# Binding a strand edge on a TIGR00266 family protein

How does a small protein satisfy exposed backbone, cover aromatic rings and accommodate charged neighbors all at once? That was the problem posed by this site on a TIGR00266 family protein. Every structure and binding effect here was predicted by computer rather than measured.

Target sequence: MVKYVLEKGPAFTILKVELNEGESIWVESGSYMLNKGDIEVKTTMGGGIVRGLLRAVAGGESLFFNIITARSKSEVWIAPPVTGDIAAVELGGEEVYIQDSSYLAHIGDVEVGVGWRGFKGLIAEGELVWVKAKGRGTVFINSFGALEHIRVGPGEKITIDNGHFVAIKGGKWNIRKFGGWKTFFLGGEGVVVDVEGPADLWVQTRNLPAFAGILGKFIPSKS

Starting minibinder, 87 residues: EPLDFAAFVPVGDASVMVAAAGNVLLVEYNGKVRVVKSDKPLTPEEVIENVAKSLRKIMREKGEEVDEELIEEVLEWVREVLKKLQQ

Predicted structure:
């Protein structure tokens, strides 16, 4: 069984894993930090649980993962691209939906793919991608800023700005624009997620799309 | 305004996803997917009708008895989304 530890938290958390010969971890592209020992890396295209049809309707990118396999007992360090925290989500056959930028890695018998993708004329025109993970194993999620785990009670309702959403397991949910409040929130399109429990909900204290918008003011326009 | 939303409903060991964008409706039940395309943007009433039709068709294609309680639970959630879009 793959051993792991989360260290340097809560603001600069990294994932460290020990892999015995032949053991593997699936990692988001660009999140490998370093390794000790002999490893093999393969890049693969993830299938989605709603694969094929959603891609055909929406047109769009496939998810790409790095599979890191140990050729001998090895240690691998994995770090998200932004400051924040990491949580381990244990799956025993159920599914979890994860905002694209918050999927970090997974171990075990877990299938990961596109769970929801916005497409032309739909929320965020393909910029909004949620990963779906299902199976038996551990899924690692990361946050921008602090990571808060909310246990949503039966019948309890929560609405979250999409930029603060990280992941949801269970519950009823929907993704929509803020009806009648089109200009309510400056700096975004007003996309929200409604949740009704019972559910496990993870949220982040920083808004990555908003941060990117701030940075964009300092990047020269191209033709 | 054209409809633009996605909704997810877990029901027992099953799950349903519904997504609507203008003239396109996607319905998924336990890994089986139906896509409904219209000549014009779908109305809320057309969404409700086609979600129900799609779920029934998927259930029959899987050899299952049509579960009207599951369908109604999904429709209640979809109605709530549609109501919020009109506020």
């Amino acid at each position: 069984m793959v051993k792991y530890v989360l260290e340097k938290g809560p603001a600069f958390t990294i994932l460290k894993v020990e892999l015995n010969e032949g053991e593997s971890i699936w990692v988001e592209s660009g999140s490998y930090m370093l390794n000790k020992g002999d490893i093999e890396v393969k890049t693969t295209m993830g299938g989605g649980i709603v694969r094929g049809l959603l891609r055909a309707v929406a047109g769009g990118e496939s998810l790409f993962f790095n599979i890191i396999t140990a050729r001998s007992k090895s240690e691998v360090w994995i770090a998200p691209p932004v400051t924040g925290d990491i949580a381990a989500v244990e799956l025993g056959g159920e599914e979890v939906y994860i905002q694209d930028s918050s999927y970090l890695a997974h171990i075990g018998d877990v299938e990961v793919g596109v769970g929801w993708r916005g497409f032309k004329g739909l929320i965020a025109e393909g910029e909004l991608v949620w990963v779906k993970a299902k199976g038996r194993g551990t899924v690692f999620i990361n946050s921008f800023g602090a990571l808060e785990h909310i246990r949503v009670g039966p019948g309890e309702k929560i609405t979250i700005d999409n930029g603060h959403f990280v992941a949801i397991k269970g519950g009823k949910w929907n993704i929509r624009k803020f009806g009648g409040w089109k200009t309510f929130f400056l700096g975004g399109e007003g996309v929200v997620v409604d949740v009704e429990g019972p559910a496990d909900l993870w949220v982040q204290t920083r808004n990555l799309p908003a941060f990117a918008g701030i940075l964009g003011k300092f990047i020269p326009s191209k033709s | 305004e054209p409809l633009d939303f996605a909704a997810f409903v877990p029901v027992g060991d099953a799950s349903v996803m519904v997504a609507a964008a203008g003239n396109v409706l996607l319905v998924e039940y336990n890994g089986k997917v139906r896509v409904v395309k219209s000549d014009k943007p779908l109305t809320p009433e057309e969404v409700i009708e086609n979600v129900a039709k799609s779920l029934r068709k998927i259930m029959r294609e899987k050899g299952e008895e049509v579960d009207e309680e599951l369908i109604e639970e999904v429709l209640e959630w979809v109605r709530e989304v549609l109501k919020k879009l009109q506020q």

The binder's first strand paired with target W173 and I175, its second faced target Y97 and W116, and its second helix lay along target K172 to R176. Each mutant was built on the running best.

## E1→R + A7→W + V81→L

Binder E1 had no steady contact, first-strand A7 grazed target W173 and N174, and helical V81 rested on target N174. When modeled, these mutations appeared to impair binding severely. No reliable pose emerged; tryptophan may have crowded the paired strands.

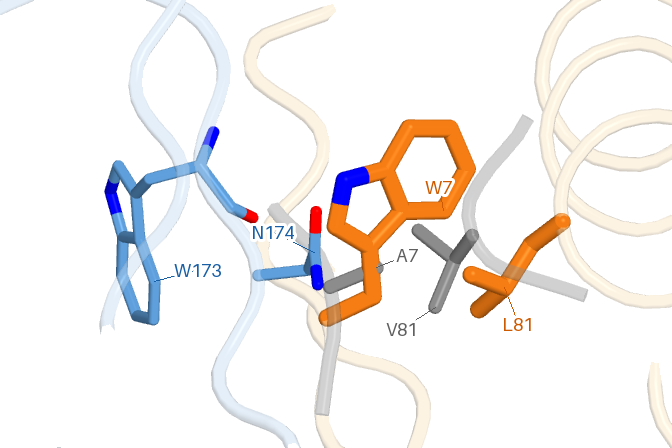
A7→W + V81→L near target W173 and N174, with old side chains gray, new ones orange and target residues blue. These views use one predicted model apiece and draw its polar contacts as dashes; only those that persist from model to model count as bonds in the text.

## D4→H + L26→A + E73→S

First-strand D4 touched target L122 and hydrogen-bonded to the I123 backbone. Third-strand L26 had no steady partner, and helical E73 formed a salt bridge with target K172. The prediction was a probable impairment. Binder H4 touched only target G121, A26 grazed the surface, and S73 lost contact. Losing both polar links plausibly hurt.

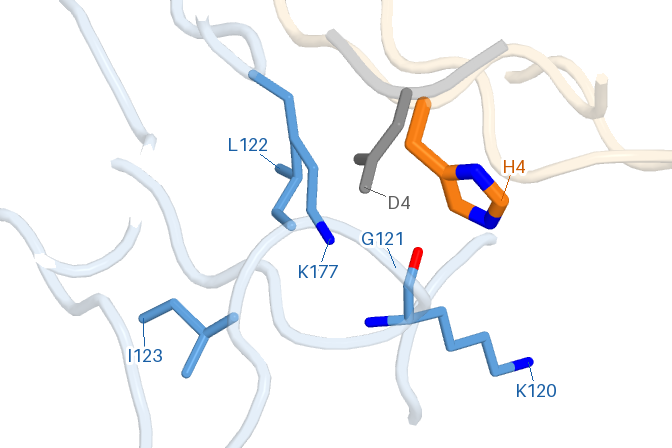
D4→H near target G121, L122 and I123.

## A6→S + F8→L + S15→E

Binder A6 and F8 supplied the strand pairing while covering target W116, Y97 and W173. Second-strand S15 hydrogen-bonded to target E95. Predicted affinity weakened sharply, and no dependable pose remained. Poorer aromatic coverage and repulsion from target E95 were both possible causes.

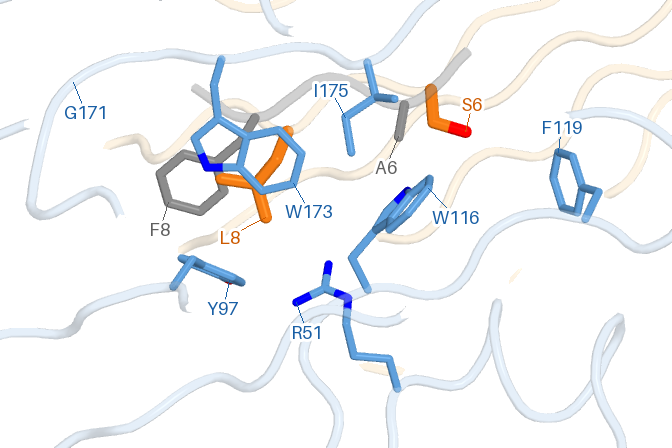
F8→L + A6→S near target Y97, W116 and W173.

## D4→E + E28→R + R34→I

Binder D4 held the target loop at I123, third-strand E28 brushed target I49, V50 and K132, and fourth-strand R34 had no steady contact. Computed affinity improved, and this mutant became the running best.

Binder E4 now hydrogen-bonded to the target L122 backbone. R28 lay against target A58 and hydrogen-bonded to Y97 and the G115 backbone, despite the target's positive K132 nearby. Binder I34 remained uninvolved. Arginine's reach and hydrogen-bond donors probably helped, although no mutation was tested alone.

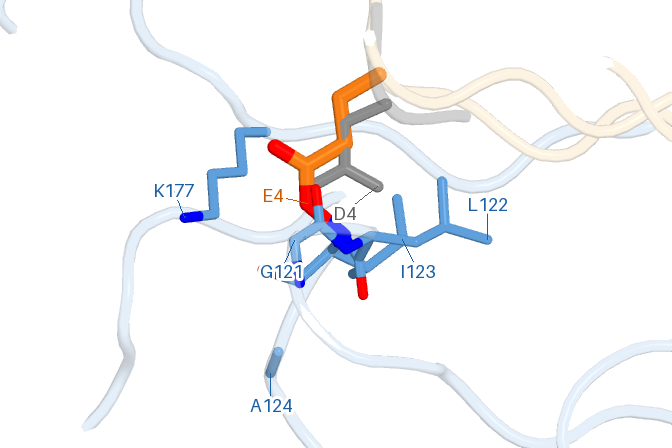
D4→E near target G121, L122 and I123.

## E4→W + L26→G + V81→P

Binder E4 held target G121 and L122, L26 now touched target V57, and V81 met target N174. In the model, binding appeared greatly impaired, with no trustworthy pose. Proline may have disrupted the helix, and glycine may have loosened the sheet.

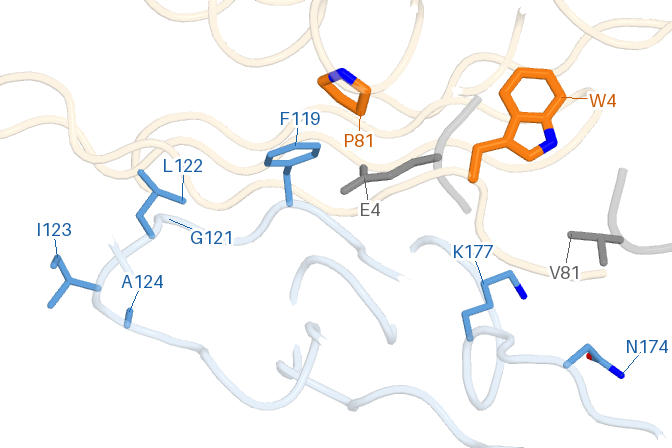
E4→W + V81→P near target L122 and N174.

## D13→M + S15→M + Q87→V

Binder loop residue D13 lay against target G93 and E94, S15 hydrogen-bonded to target E95 and Y97, and terminal Q87 skimmed target G180 and W181. The modeled effect was a probable impairment.

Binder M13 kept the loop contacts, V87 had none, and M15 exchanged side-chain hydrogen bonds for packing against target Y97 and W173. Perhaps flexible methionine repaid that exchange poorly.

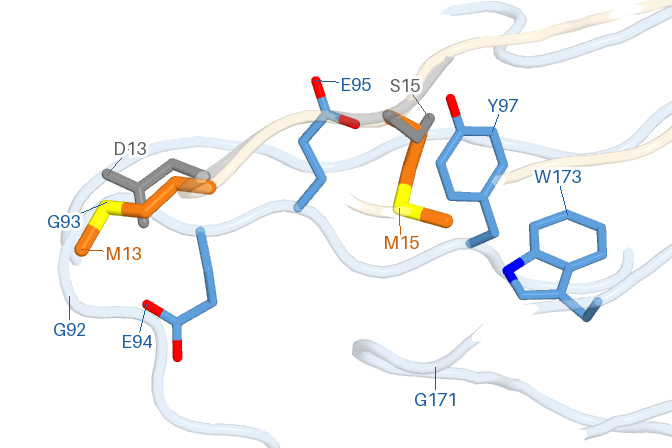
D13→M + S15→M near target E94, E95, Y97 and W173.

## F8→D + A19→E + E80→Q

Binder F8 sat among target Y97, W116 and W173, second-strand A19 grazed target W116, and helical E80 formed a salt bridge with target K157. Predicted affinity fell steeply, leaving no credible pose. Burying carboxylates against aromatic rings was probably costly.

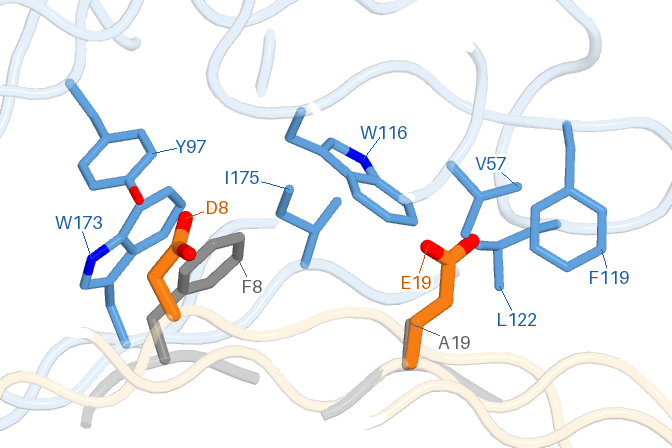
F8→D + A19→E laid onto the earlier pose, near target Y97, W116 and W173.

## D13→E + A20→S + R28→N

Binder D13 made a backbone hydrogen bond with target E95, second-strand A20 brushed target L122, and R28 linked target Y97 and G115. Computed affinity declined from the running best. Binder E13 bonded to target K134 instead, S20 grazed target F119, and N28 lost contact. Asparagine was probably too short to replace arginine.

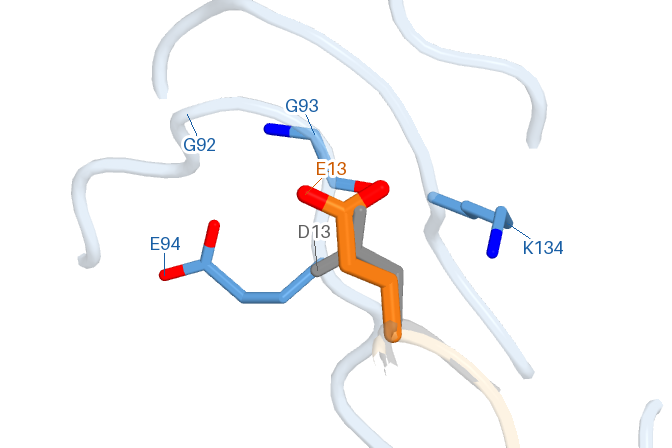
D13→E near target G93, E94 and K134.

## P10→S + S15→V + M17→V

First-strand P10 rested on target G171 and K172. On the second strand, S15 bonded to target E95 and Y97, and M17 touched target W116. These mutations appeared to enhance modeled binding, and all were carried forward.

Binder S10 gained hydrogen bonds to the target G171 backbone, V15 nestled against target E95, Y97 and W173, and V17 kept the W116 contact. Serine offered the backbone NH that proline lacks, plausibly extending the pairing, while compact valines likely suited the strand. Their separate contributions remained unknown.

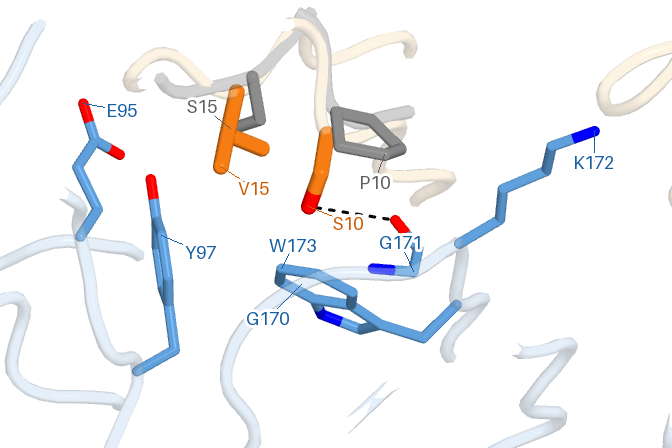
P10→S + S15→V near target Y97, G171 and W173.

## A6→P + A14→N + R28→Y

Binder A6 paired with target I175, second-strand A14 skimmed target E95 and K134, and R28 bonded to target Y97 and G115. The prediction was a severe impairment, without a reliable pose. Proline may have broken the strand pairing, compounding the loss of arginine.

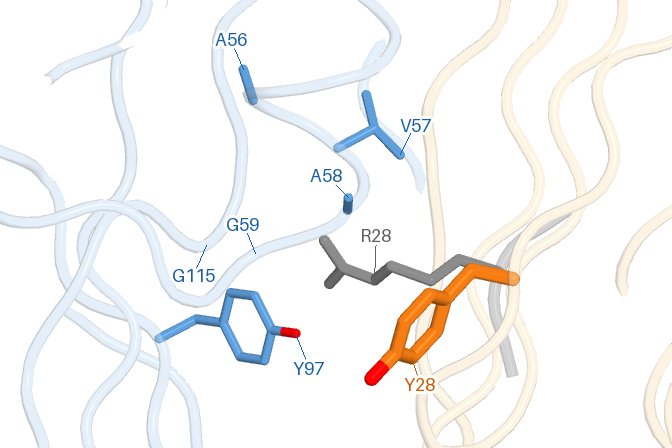
R28→Y laid onto the earlier pose, near target A58, Y97 and G115.

## V15→A + E73→R + L85→M

Binder V15 covered target E95, Y97 and W173. On the helix, E73 only grazed target K172, while L85 leaned on target R176. Predicted affinity weakened greatly, and the binder adopted a different pose. A15 lost contact, R73 formed a salt bridge with target E111, and M85 met target R117. Trimming valine may have undermined the original arrangement.

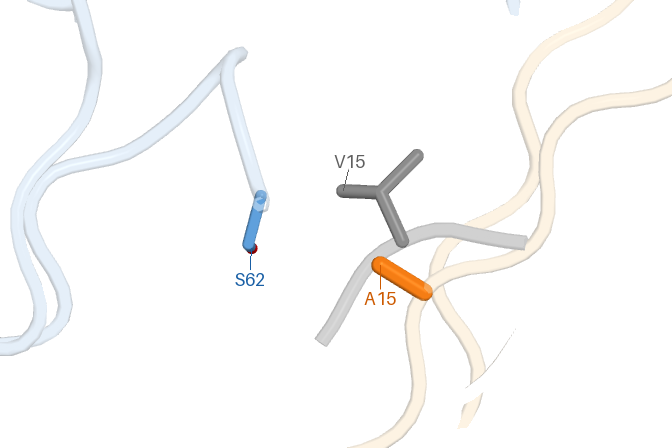
V15→A near target S62, with the old binder laid onto the new pose.

## F8→W + A19→F + R28→Y

Binder F8 filled the target's aromatic cluster, A19 touched target W116 and F119, and R28 reached target Y97 and G115. Computed affinity dropped far below the running best. No convincing pose emerged, so crowding by the larger rings was only a possible explanation.

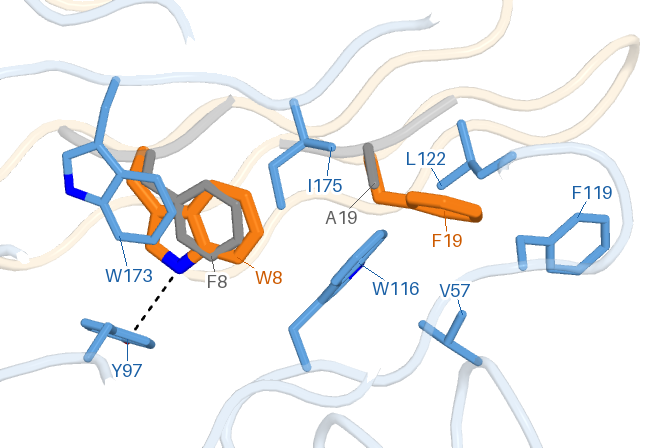
F8→W + A19→F near target Y97, W116, F119 and W173.

## E4→K + A7→L + A20→G

Binder E4 bonded to target L122, while A7 brushed target W173 and N174, and A20 brushed target F119. Modeled binding appeared badly impaired, with no dependable pose. The light alanine contacts did not explain this; charge reversal or a loosened sheet may have contributed.

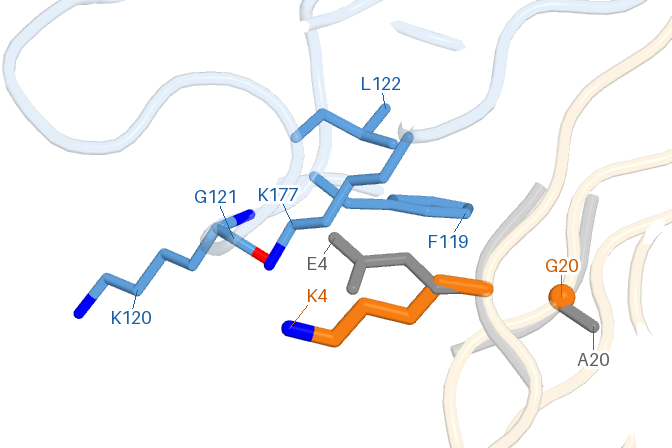
E4→K + A20→G laid onto the earlier pose, near target F119, L122 and K177.

## R28→L + V35→A + L85→E

Binder R28 bonded to target Y97 and G115, fourth-strand V35 touched target L54, and L85 met target R176. The calculation indicated a probable impairment. Binder L28 and A35 lost contact, and E85 merely grazed target R176, forming no salt bridge. Lost hydrogen bonds and packing likely both mattered.

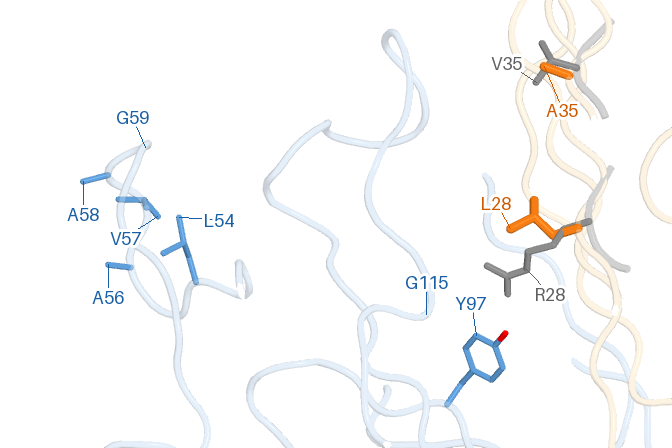
R28→L + V35→A near target L54, A58, Y97 and G115.

## A14→R + V17→W + W77→H

Binder A14 skimmed target E95 and K134, and V17 touched target W116. Helical W77 covered target K172, W173, N174 and E196, hydrogen-bonding to the W173 backbone. Predicted affinity weakened sharply.

Binder R14 only grazed target E95, W17 added target V57 and A58, and H77 kept the hydrogen bond but lost target E196. Binder R28 also lost its bond to target Y97, suggesting that bulky W17 disturbed its neighbors.

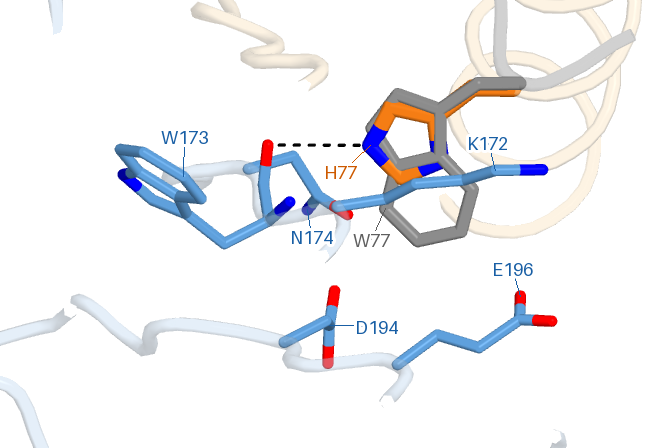
W77→H near target K172, W173, N174 and E196.

## The design carrying D4→E + P10→S + S15→V + M17→V + E28→R + R34→I

This was the best design overall, predicted to bind far better than the start, with a confidently modeled interface.

Final sequence: EPLEFAAFVSVGDAVVVVAAAGNVLLVRYNGKVIVVKSDKPLTPEEVIENVAKSLRKIMREKGEEVDEELIEEVLEWVREVLKKLQQ

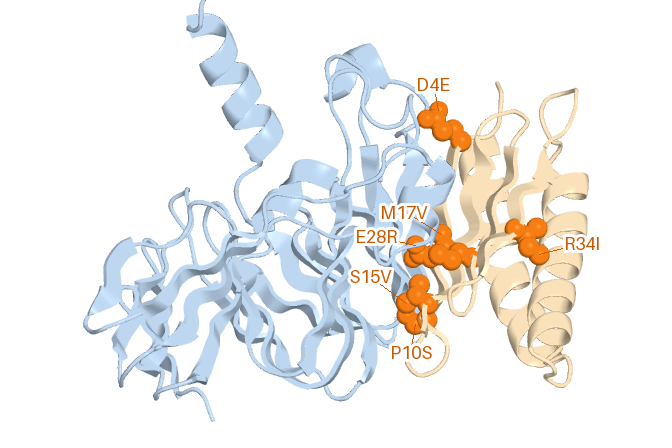
The final complex, with the target pale blue, the binder pale orange and the changed side chains as orange spheres.

So what did this target want? The predictions favored a binder strand pairing through positions 6, 8 and 10 with target I175, W173 and G171, carrying a small alanine, a phenylalanine and a serine respectively. Compact nonpolar side chains at binder 15, 17 and 19 covered the target's aromatic rings, while glutamate at 4 and arginine at 28 reached target backbone. The favored helix kept a broad tryptophan at 77, aliphatic residues at 81 and 85, and salt bridges from E80 and K84 to target K157 and D194.

The predictions disfavored mutants with proline in the pairing strand or helix, glycine in the sheet, acids against the aromatic cluster, extra bulk at binder 7, 8, 17 or 19, or replacements for R28. Because mutations always came in groups, each of these preferences remained an inference.